Biochemist: The target is a sensor histidine kinase from Microbacteriaceae: TSPAPSADSLGDALRRLGDRFARETGMRVEVAASDATLARDVQVVLLRCAQEGLANVRKHSGAAAARITLLTADAAELRIRDDGRGLGGISIDDDRGFGLAGMRERVALVGGTLTVTDGDSPGTDLTVRIPLVREKESAP

The starting minibinder is: QLTKEDAKLAIQEFLLNFMSKKEAKKFLKGYNIDVNAVDSLDKKKSKKKFDKKVKDAVKIYKKTGSQFDLPSEIQDALDILELEN

Computed backbone of the complex, before any changes:
Amino acid sequence: TSPAPSADSLGDALRRLGDRFARETGMRVEVAASDATLARDVQVVLLRCAQEGLANVRKHSGAAAARITLLTADAAELRIRDDGRGLGGISIDDDRGFGLAGMRERVALVGGTLTVTDGDSPGTDLTVRIPLVREKESAP
Amino acid sequence: QLTKEDAKLAIQEFLLNFMSKKEAKKFLKGYNIDVNAVDSLDKKKSKKKFDKKVKDAVKIYKKTGSQFDLPSEIQDALDILELEN
């Protein structure tokens, strides 16, 4: 039988998300997602975080380009980077339409962390990291 | 927790309450969801109540066409369907 959709489906969903975002905004979007077997709830959280990260890029960055990466090793690490202005002294934790409180809550439920910083170049770097300790269905 | 069937029903209820058949077919095609699902929902009386947050989000979505302006519960449902493909 075919493998569970989780092995490839998050990467494909991220690529479709990027394509839709590019069509809606005119921005250039790159997606580089490694394949990995991830629990379904982790996949849902990561896809939602990518959506919220791109929504923030659209609303706040002034960017011409964005990049979505997903790397999996000892953790699943999703990063949304853009080439816009960055944080520039604006509090990203402000509830003025950034959506981060809900995103942190979702990420925490699967044992992960969310950080938002200025990147090394212009732009903002949103990172979600979820440890990939494969344990039985019992919650932490 | 949201099953594929629950996600599909949530999308169907949303479309029935907020979109014409033409708009619903366009929406479903954009997400590669079977457009015939709308025709099979021949019920003219979804009385599901939607709160103000949902109604406000729909107004914005209709102006922008952006997936990011959809109500959050609809985005969740679409995510489930995307990951099941």
């Amino acid at each position: 039988t075919s493998p569970a959709p989780s092995a490839d489906s998050l990467g494909d969903a991220l690529r479709r998300l990027g394509d839709r975002f590019a069509r809606e905004t005119g921005m250039r979007v790159e997606v580089a997602a490694s394949d990995a077997t991830l629990a379904r709830d982790v996949q849902v959280v990561l896809l939602r975080c990518a959506q919220e990260g791109l929504a923030n890029v659209r609303k706040h960055s002034g960017a011409a380009a964005a990049r979505i990466t997903l790397l999996t090793a000892d953790a699943a690490e999703l990063r949304i980077r853009d080439d816009g202005r960055g944080l520039g002294g604006i509090s990203i934790d402000d509830d003025r339409g950034f959506g981060l409180a809900g995103m942190r809550e979702r990420v925490a439920l699967v044992g992960g962390t969310l950080t938002v910083t200025d990147g090394d170049s212009p732009g903002t770097d949103l990172t979600v990291r979820i440890p990939l300790v494969r344990e039985k269905e019992s919650a932490p | 927790q949201l099953t594929k069937e629950d996600a599909k029903l949530a999308i169907q209820e949303f479309l029935l309450n907020f979109m014409s058949k033409k708009e619903a077919k366009k929406f479903l095609k954009g997400y590669n969801i079977d457009v015939n699902a709308v025709d099979s929902l021949d019920k003219k009386k979804s009385k599901k109540k939607f709160d103000k947050k949902v109604k406000d989000a729909v107004k914005i979505y209709k102006k922008t066409g952006s997936q990011f302006d959809l109500p959050s519960e609809i985005q969740d449902a679409l995510d489930i369907l995307e990951l099941e493909n």

Structural biologist: All structures and outcomes here are computed predictions, not measurements.

Biochemist: The first step is Gln67Glu, at a binder loop residue that hydrogen-bonds to target Arg20 and, through its backbone, Glu24. If I order it, should I expect better or worse binding?

Structural biologist: Better; predicted binding improves. Glu67 forms a salt bridge with target Arg20, and that charge pairing probably outweighs the lost hydrogen bonds. This becomes the running best.

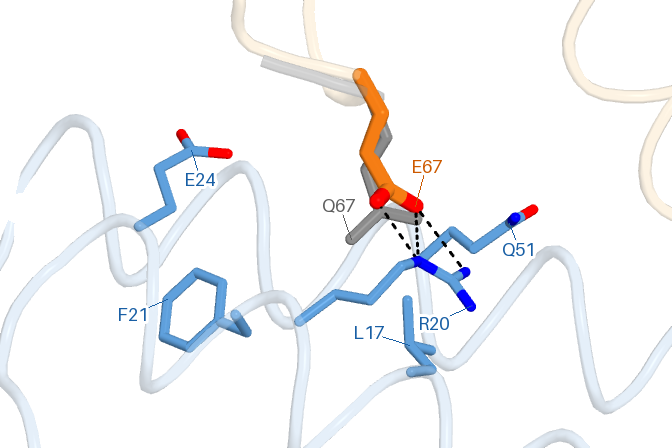
Gln67Glu near target Arg20 and Glu24, with the old side chain gray, the new one orange and target residues blue. These views use one predicted model apiece and draw its polar contacts as dashes; a bond that most other predictions lack is treated as absent in the text.

Biochemist: What does Glu67Asp, shortening that partner of target Arg20, do to binding?

Structural biologist: It greatly weakens predicted binding, so Glu67 stays. No reliable bound arrangement emerges; perhaps aspartate has the charge but lacks the reach.

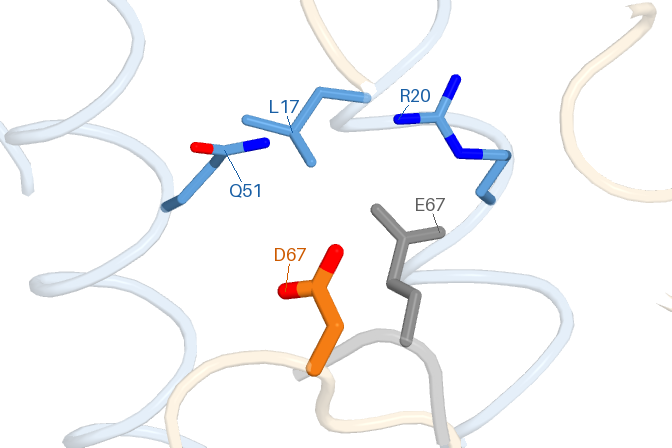
Glu67Asp, overlaid on the earlier pose, near target Leu17, Arg20 and Gln51.

Biochemist: Ile80, in the binder's fifth helix, rests against target Arg40 and Val44. How does Ile80Leu fare?

Structural biologist: About equally in the predictions, so Ile80 remains. Leucine keeps the contact with target Arg40 and loses Val44, apparently at little cost.

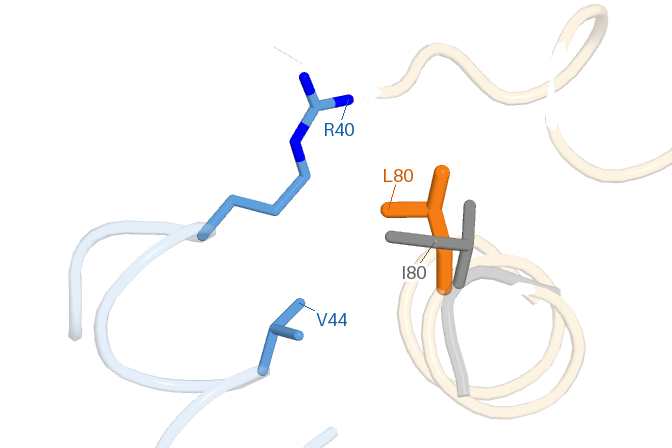
Ile80Leu beside target Arg40 and Val44.

Biochemist: The binder's loop residue Ser66 hydrogen-bonds to target Glu24. Does binding get worse or better with Ser66Asp?

Structural biologist: Far worse, the predictions suggest, and Ser66 stays. The binder cannot be placed with confidence, possibly because aspartate replaces a hydrogen-bond donor with a charge that repels target Glu24.

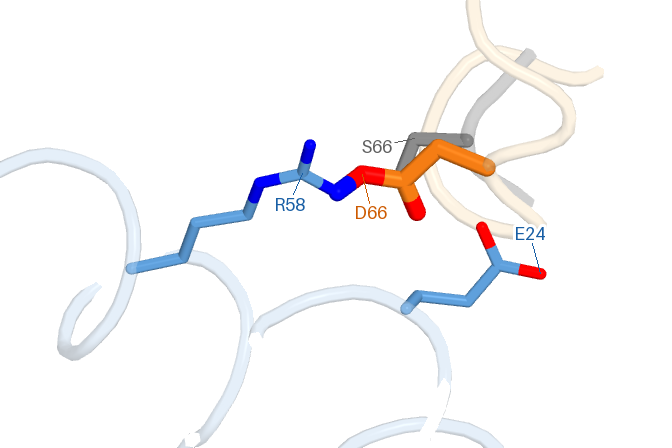
Ser66Asp near target Glu24 and Arg58.

Biochemist: Binder Glu67 pairs with target Arg20, while Leu83, in the fifth helix, nestles among target Ser9, Leu10, Gln43, Val44 and Leu47. Would Glu67Ser + Leu83Met bind better or worse than the running best?

Structural biologist: Worse; predicted binding drops sharply, and neither change is kept. There is no dependable complex to inspect. Serine cannot form the salt bridge, but the flexible methionine may also contribute.

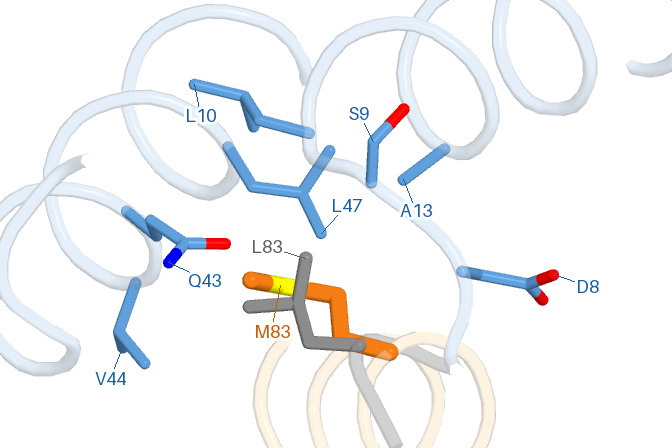
Leu83Met among target Leu10, Gln43, Val44 and Leu47.

Biochemist: Ser66Asn + Leu83Phe alters that same leucine and the serine bonded to target Glu24. What does it do to binding?

Structural biologist: It weakens modelled binding severely, so both are dropped. The binder's placement is uncertain. Either larger side chain could crowd its site, and this step cannot separate them.

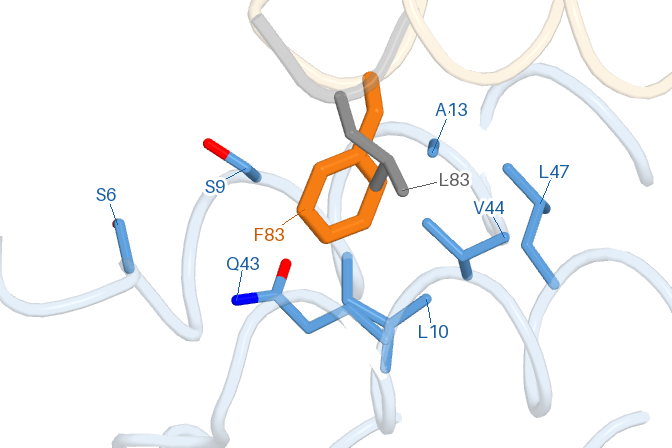
Leu83Phe, overlaid on the earlier pose, among target Leu10, Val44 and Leu47.

Biochemist: Binder Phe68 reaches from the loop to target Leu17, Phe21, Glu24 and Ala55, and binder Glu84 forms a salt bridge with target Arg40. How does Phe68Ile + Glu84Gln fare?

Structural biologist: Far worse by prediction, leaving the running best unchanged. No convincing complex appears. Isoleucine's early branching may fit poorly, the lost charge may matter, or both.

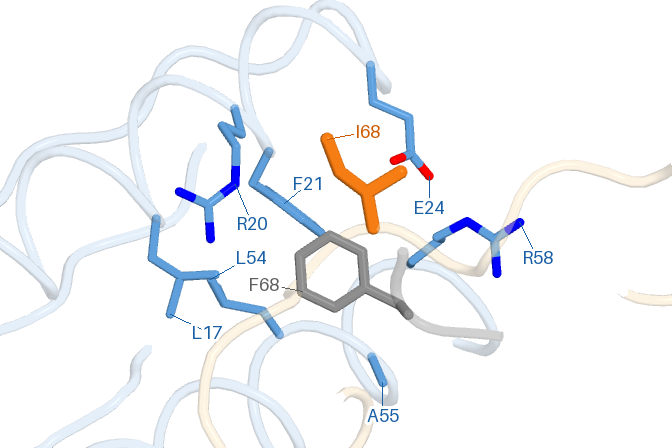
Phe68Ile, overlaid on the earlier pose, near target Leu17, Phe21 and Ala55.

Biochemist: Ala37, in the binder's third helix, has no stable target contact, while Gln75, in the fifth, hydrogen-bonds to target Arg48. Is binding worse or better with Ala37Ile + Gln75Lys?

Structural biologist: Better, the predictions suggest, and both join the running best. Lys75 forms a salt bridge with target Glu52, despite lying near the positive Arg48. Ile37 still makes no lasting contact, but binder Gly30 and Tyr31 now meet target Arg20, and binder Asn32 meets target Arg16. The bridge is a plausible cause, though neither change is tested alone.

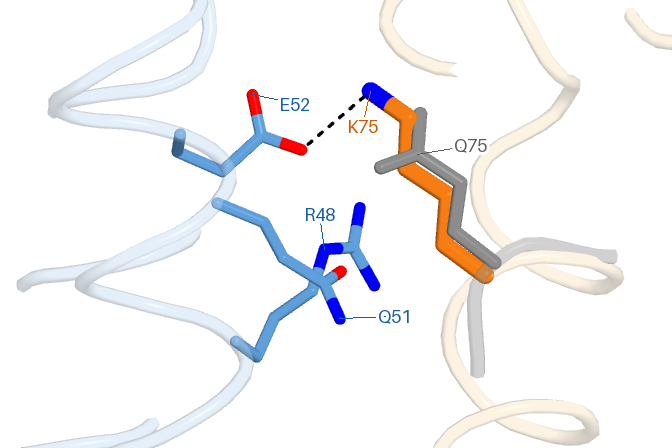
Gln75Lys beside target Arg48, Gln51 and Glu52.

Biochemist: Binder loop residue Asn32 touches target Arg16, and Phe68 now contacts target Leu17, Phe21, Glu24, Gln51, Leu54 and Ala55. If I order Asn32Gln + Phe68Asn, should it bind better or worse?

Structural biologist: Worse; predicted binding falls steeply, and neither is kept. Gln32 still touches target Arg16, but Asn68 retains only Ala55, and binder Ser66 loses its hydrogen bond. A small polar residue probably suits this largely hydrophobic patch poorly, although Gln32 could share the blame.

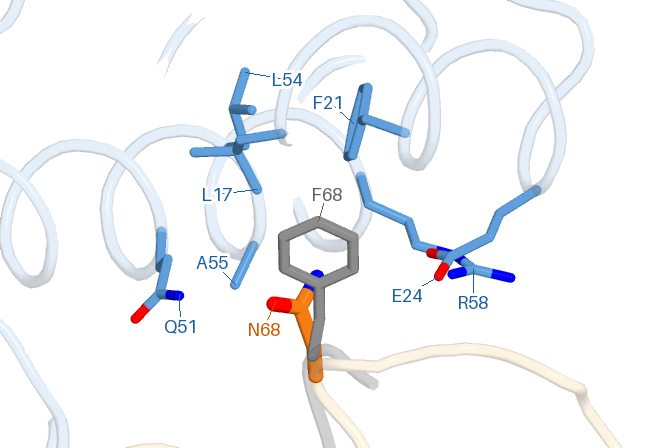
Phe68Asn near target Leu17, Phe21, Leu54 and Ala55.

Biochemist: Asp79, in the binder's fifth helix, touches target Leu47 and hydrogen-bonds to Gln51. What does Asp79Ala do?

Structural biologist: It strengthens predicted binding and is carried forward. Ala79 sits against target Leu47 and Arg48, and binder Ile80 regains contact with target Val44. Burying a carboxylate beside leucine may cost more than its hydrogen bond repays.

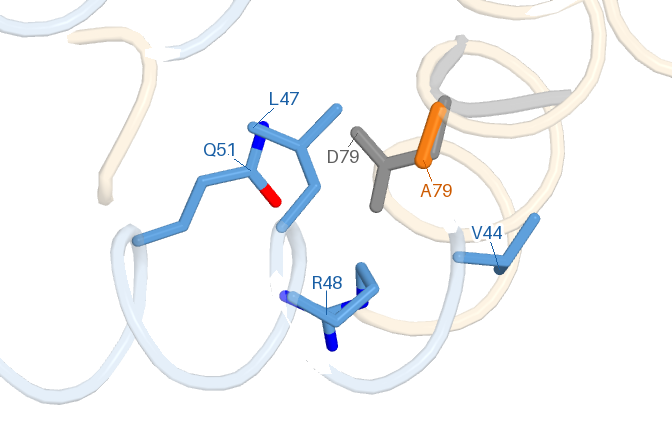
Asp79Ala beside target Leu47, Arg48 and Gln51.

Biochemist: How does Ala79Ser fare, adding a hydroxyl where alanine meets target Leu47 and Arg48?

Structural biologist: About equally, as modelled, so Ala79 stays. Serine keeps both contacts and restores the hydrogen bond to target Gln51. Being small and uncharged seems to matter more here than making that bond.

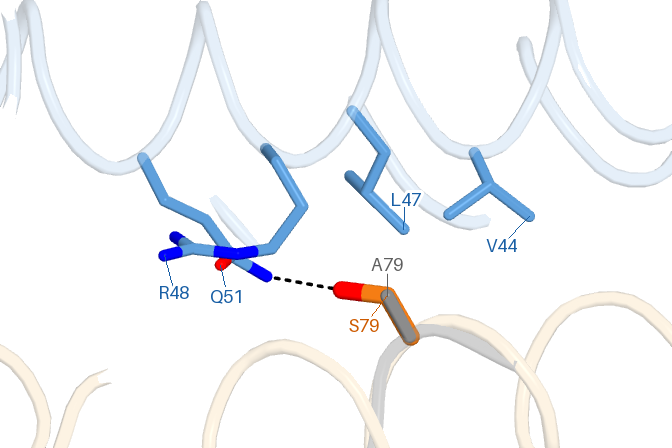
Ala79Ser beside target Leu47, Arg48 and Gln51.

Biochemist: Glu13, in the binder's first helix, has no consistent target contact, and Ile80 touches target Val44. Does binding get worse or better with Glu13Asp + Ile80Val?

Structural biologist: Most likely neither, by prediction, and the running best stands. Valine still reaches target Val44, which may explain the tolerance, and Asp13 gains no partner.

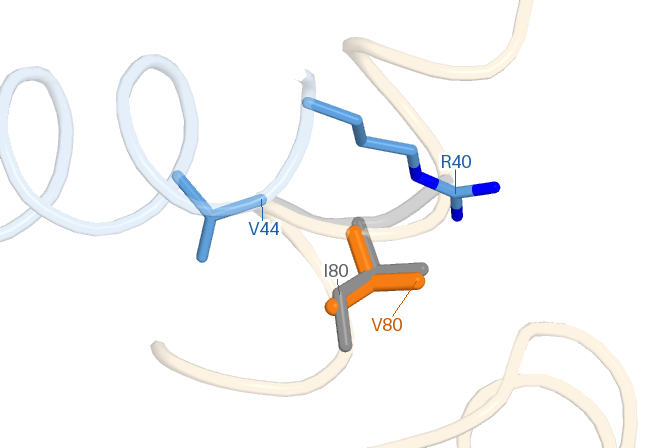
Ile80Val beside target Arg40 and Val44.

Biochemist: Thr3Ser + Ile80Val pairs the same trim beside target Val44 with a change at a binder loop residue lacking any regular target contact. Would it bind better or worse?

Structural biologist: Neither; predicted binding is about the same, and the pair is set aside. Val80 again touches target Val44 and Ser3 adds no contact, so isoleucine's extra carbon appears dispensable.

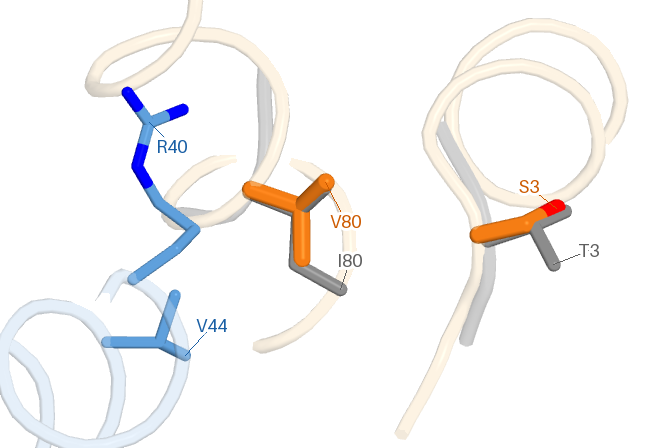
Thr3Ser + Ile80Val, with target Arg40 and Val44.

Biochemist: What does Phe68Leu do, replacing the ring that lies against target Leu17, Phe21, Glu24, Gln51, Leu54 and Ala55?

Structural biologist: Nothing notable; computed binding holds steady, and Phe68 stays. Leucine gives up target Leu17 and Glu24 but keeps the rest. Suitably shaped hydrophobic bulk seems sufficient without an aromatic ring.

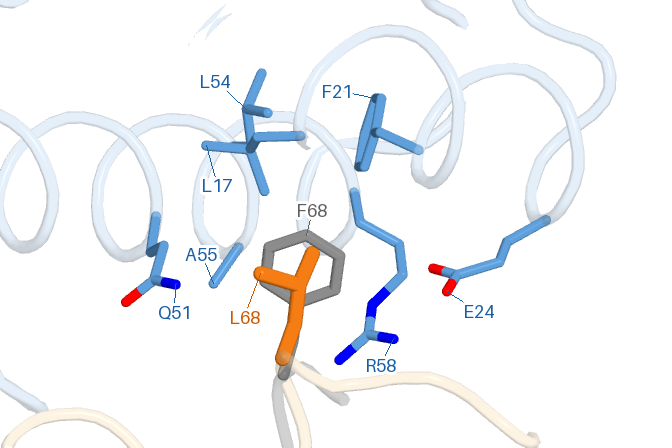
Phe68Leu near target Phe21, Gln51, Leu54 and Ala55.

Biochemist: Binder Ser66 bonds to target Glu24, and Asp76, in the fifth helix, forms salt bridges with target Arg48 and Arg106. How does Ser66His + Asp76Tyr fare?

Structural biologist: Far worse in the predictions, so neither is adopted. His66 touches target Glu24 but hydrogen-bonds to Arg58 instead. Tyr76 lies against target Val44 and Arg48, with both salt bridges gone. Their loss is a likely cause, though histidine may also disturb the loop.

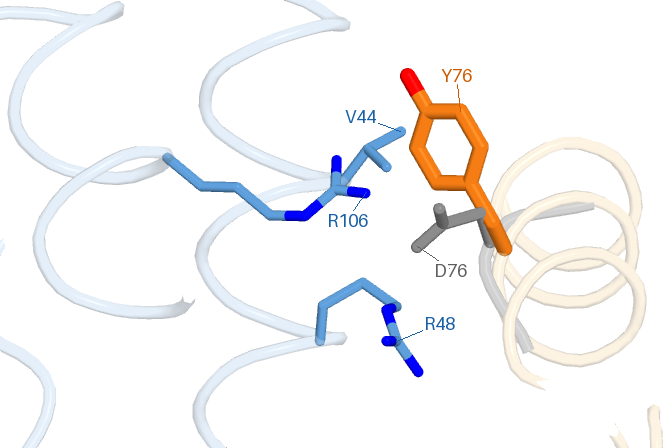
Asp76Tyr near target Val44, Arg48 and Arg106.

Biochemist: Binder Leu83 sits among target Leu10, Gln43, Val44 and Leu47. Is binding worse or better with Leu83Phe alone?

Structural biologist: Worse, the predictions suggest, so Leu83 stays. The ring keeps those neighbors and adds target Ser9 and Ala13, so the contacts do not explain the drop. It may be too bulky to fit comfortably.

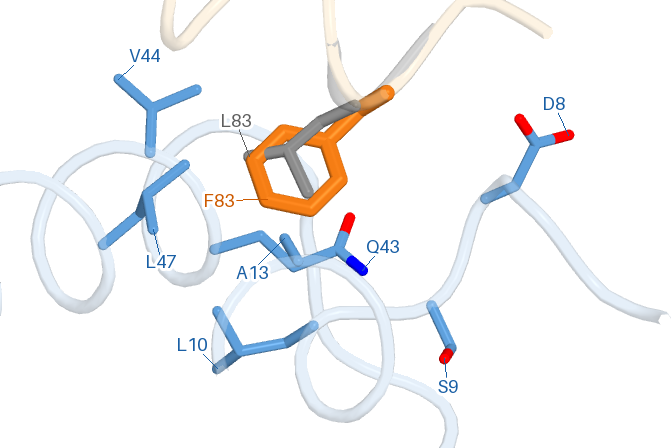
Leu83Phe among target Ser9, Leu10, Ala13, Val44 and Leu47.

Biochemist: Which design is best overall?

Structural biologist: The one carrying Ala37Ile + Gln67Glu + Gln75Lys + Asp79Ala, predicted to bind far better than the start, with a confidently modelled interface: QLTKEDAKLAIQEFLLNFMSKKEAKKFLKGYNIDVNIVDSLDKKKSKKKFDKKVKDAVKIYKKTGSEFDLPSEIKDALAILELEN

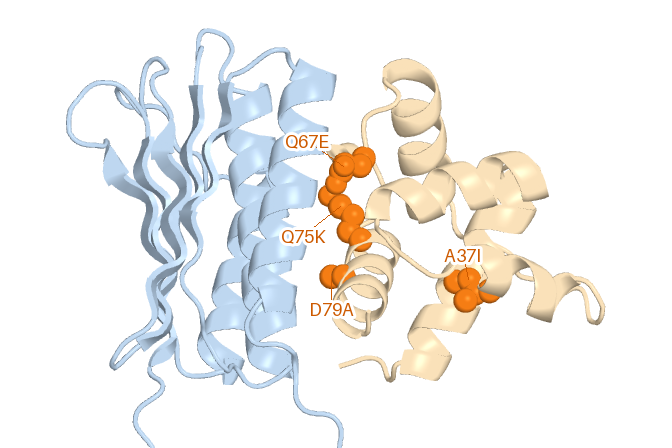
The final complex, with the target pale blue, the binder pale orange and side chains differing from the start as orange spheres.

Biochemist: What does this target want from a binder?

Structural biologist: The predictions favor a loop and helix that present acids to the target's arginines: binder Glu67 to Arg20, Asp69 to Arg58, Asp76 to Arg48 and Arg106, Glu82 to Arg16, and Glu84 to Arg40. Of these, only position 67 is changed in isolation. Binder Lys75 adds a pairing with target Glu52, and binder Ser66 a hydrogen bond to target Glu24.

For packing, they favor phenylalanine or leucine at binder position 68, leucine at 83, and a small neutral residue at 79, while 80 accepts isoleucine, leucine or valine. They argue against aspartate at 66, 67 or 79 and phenylalanine at 83. Asparagine or isoleucine at 68 and loss of the acid at 76 or 84 also look risky, though that evidence comes only from paired changes.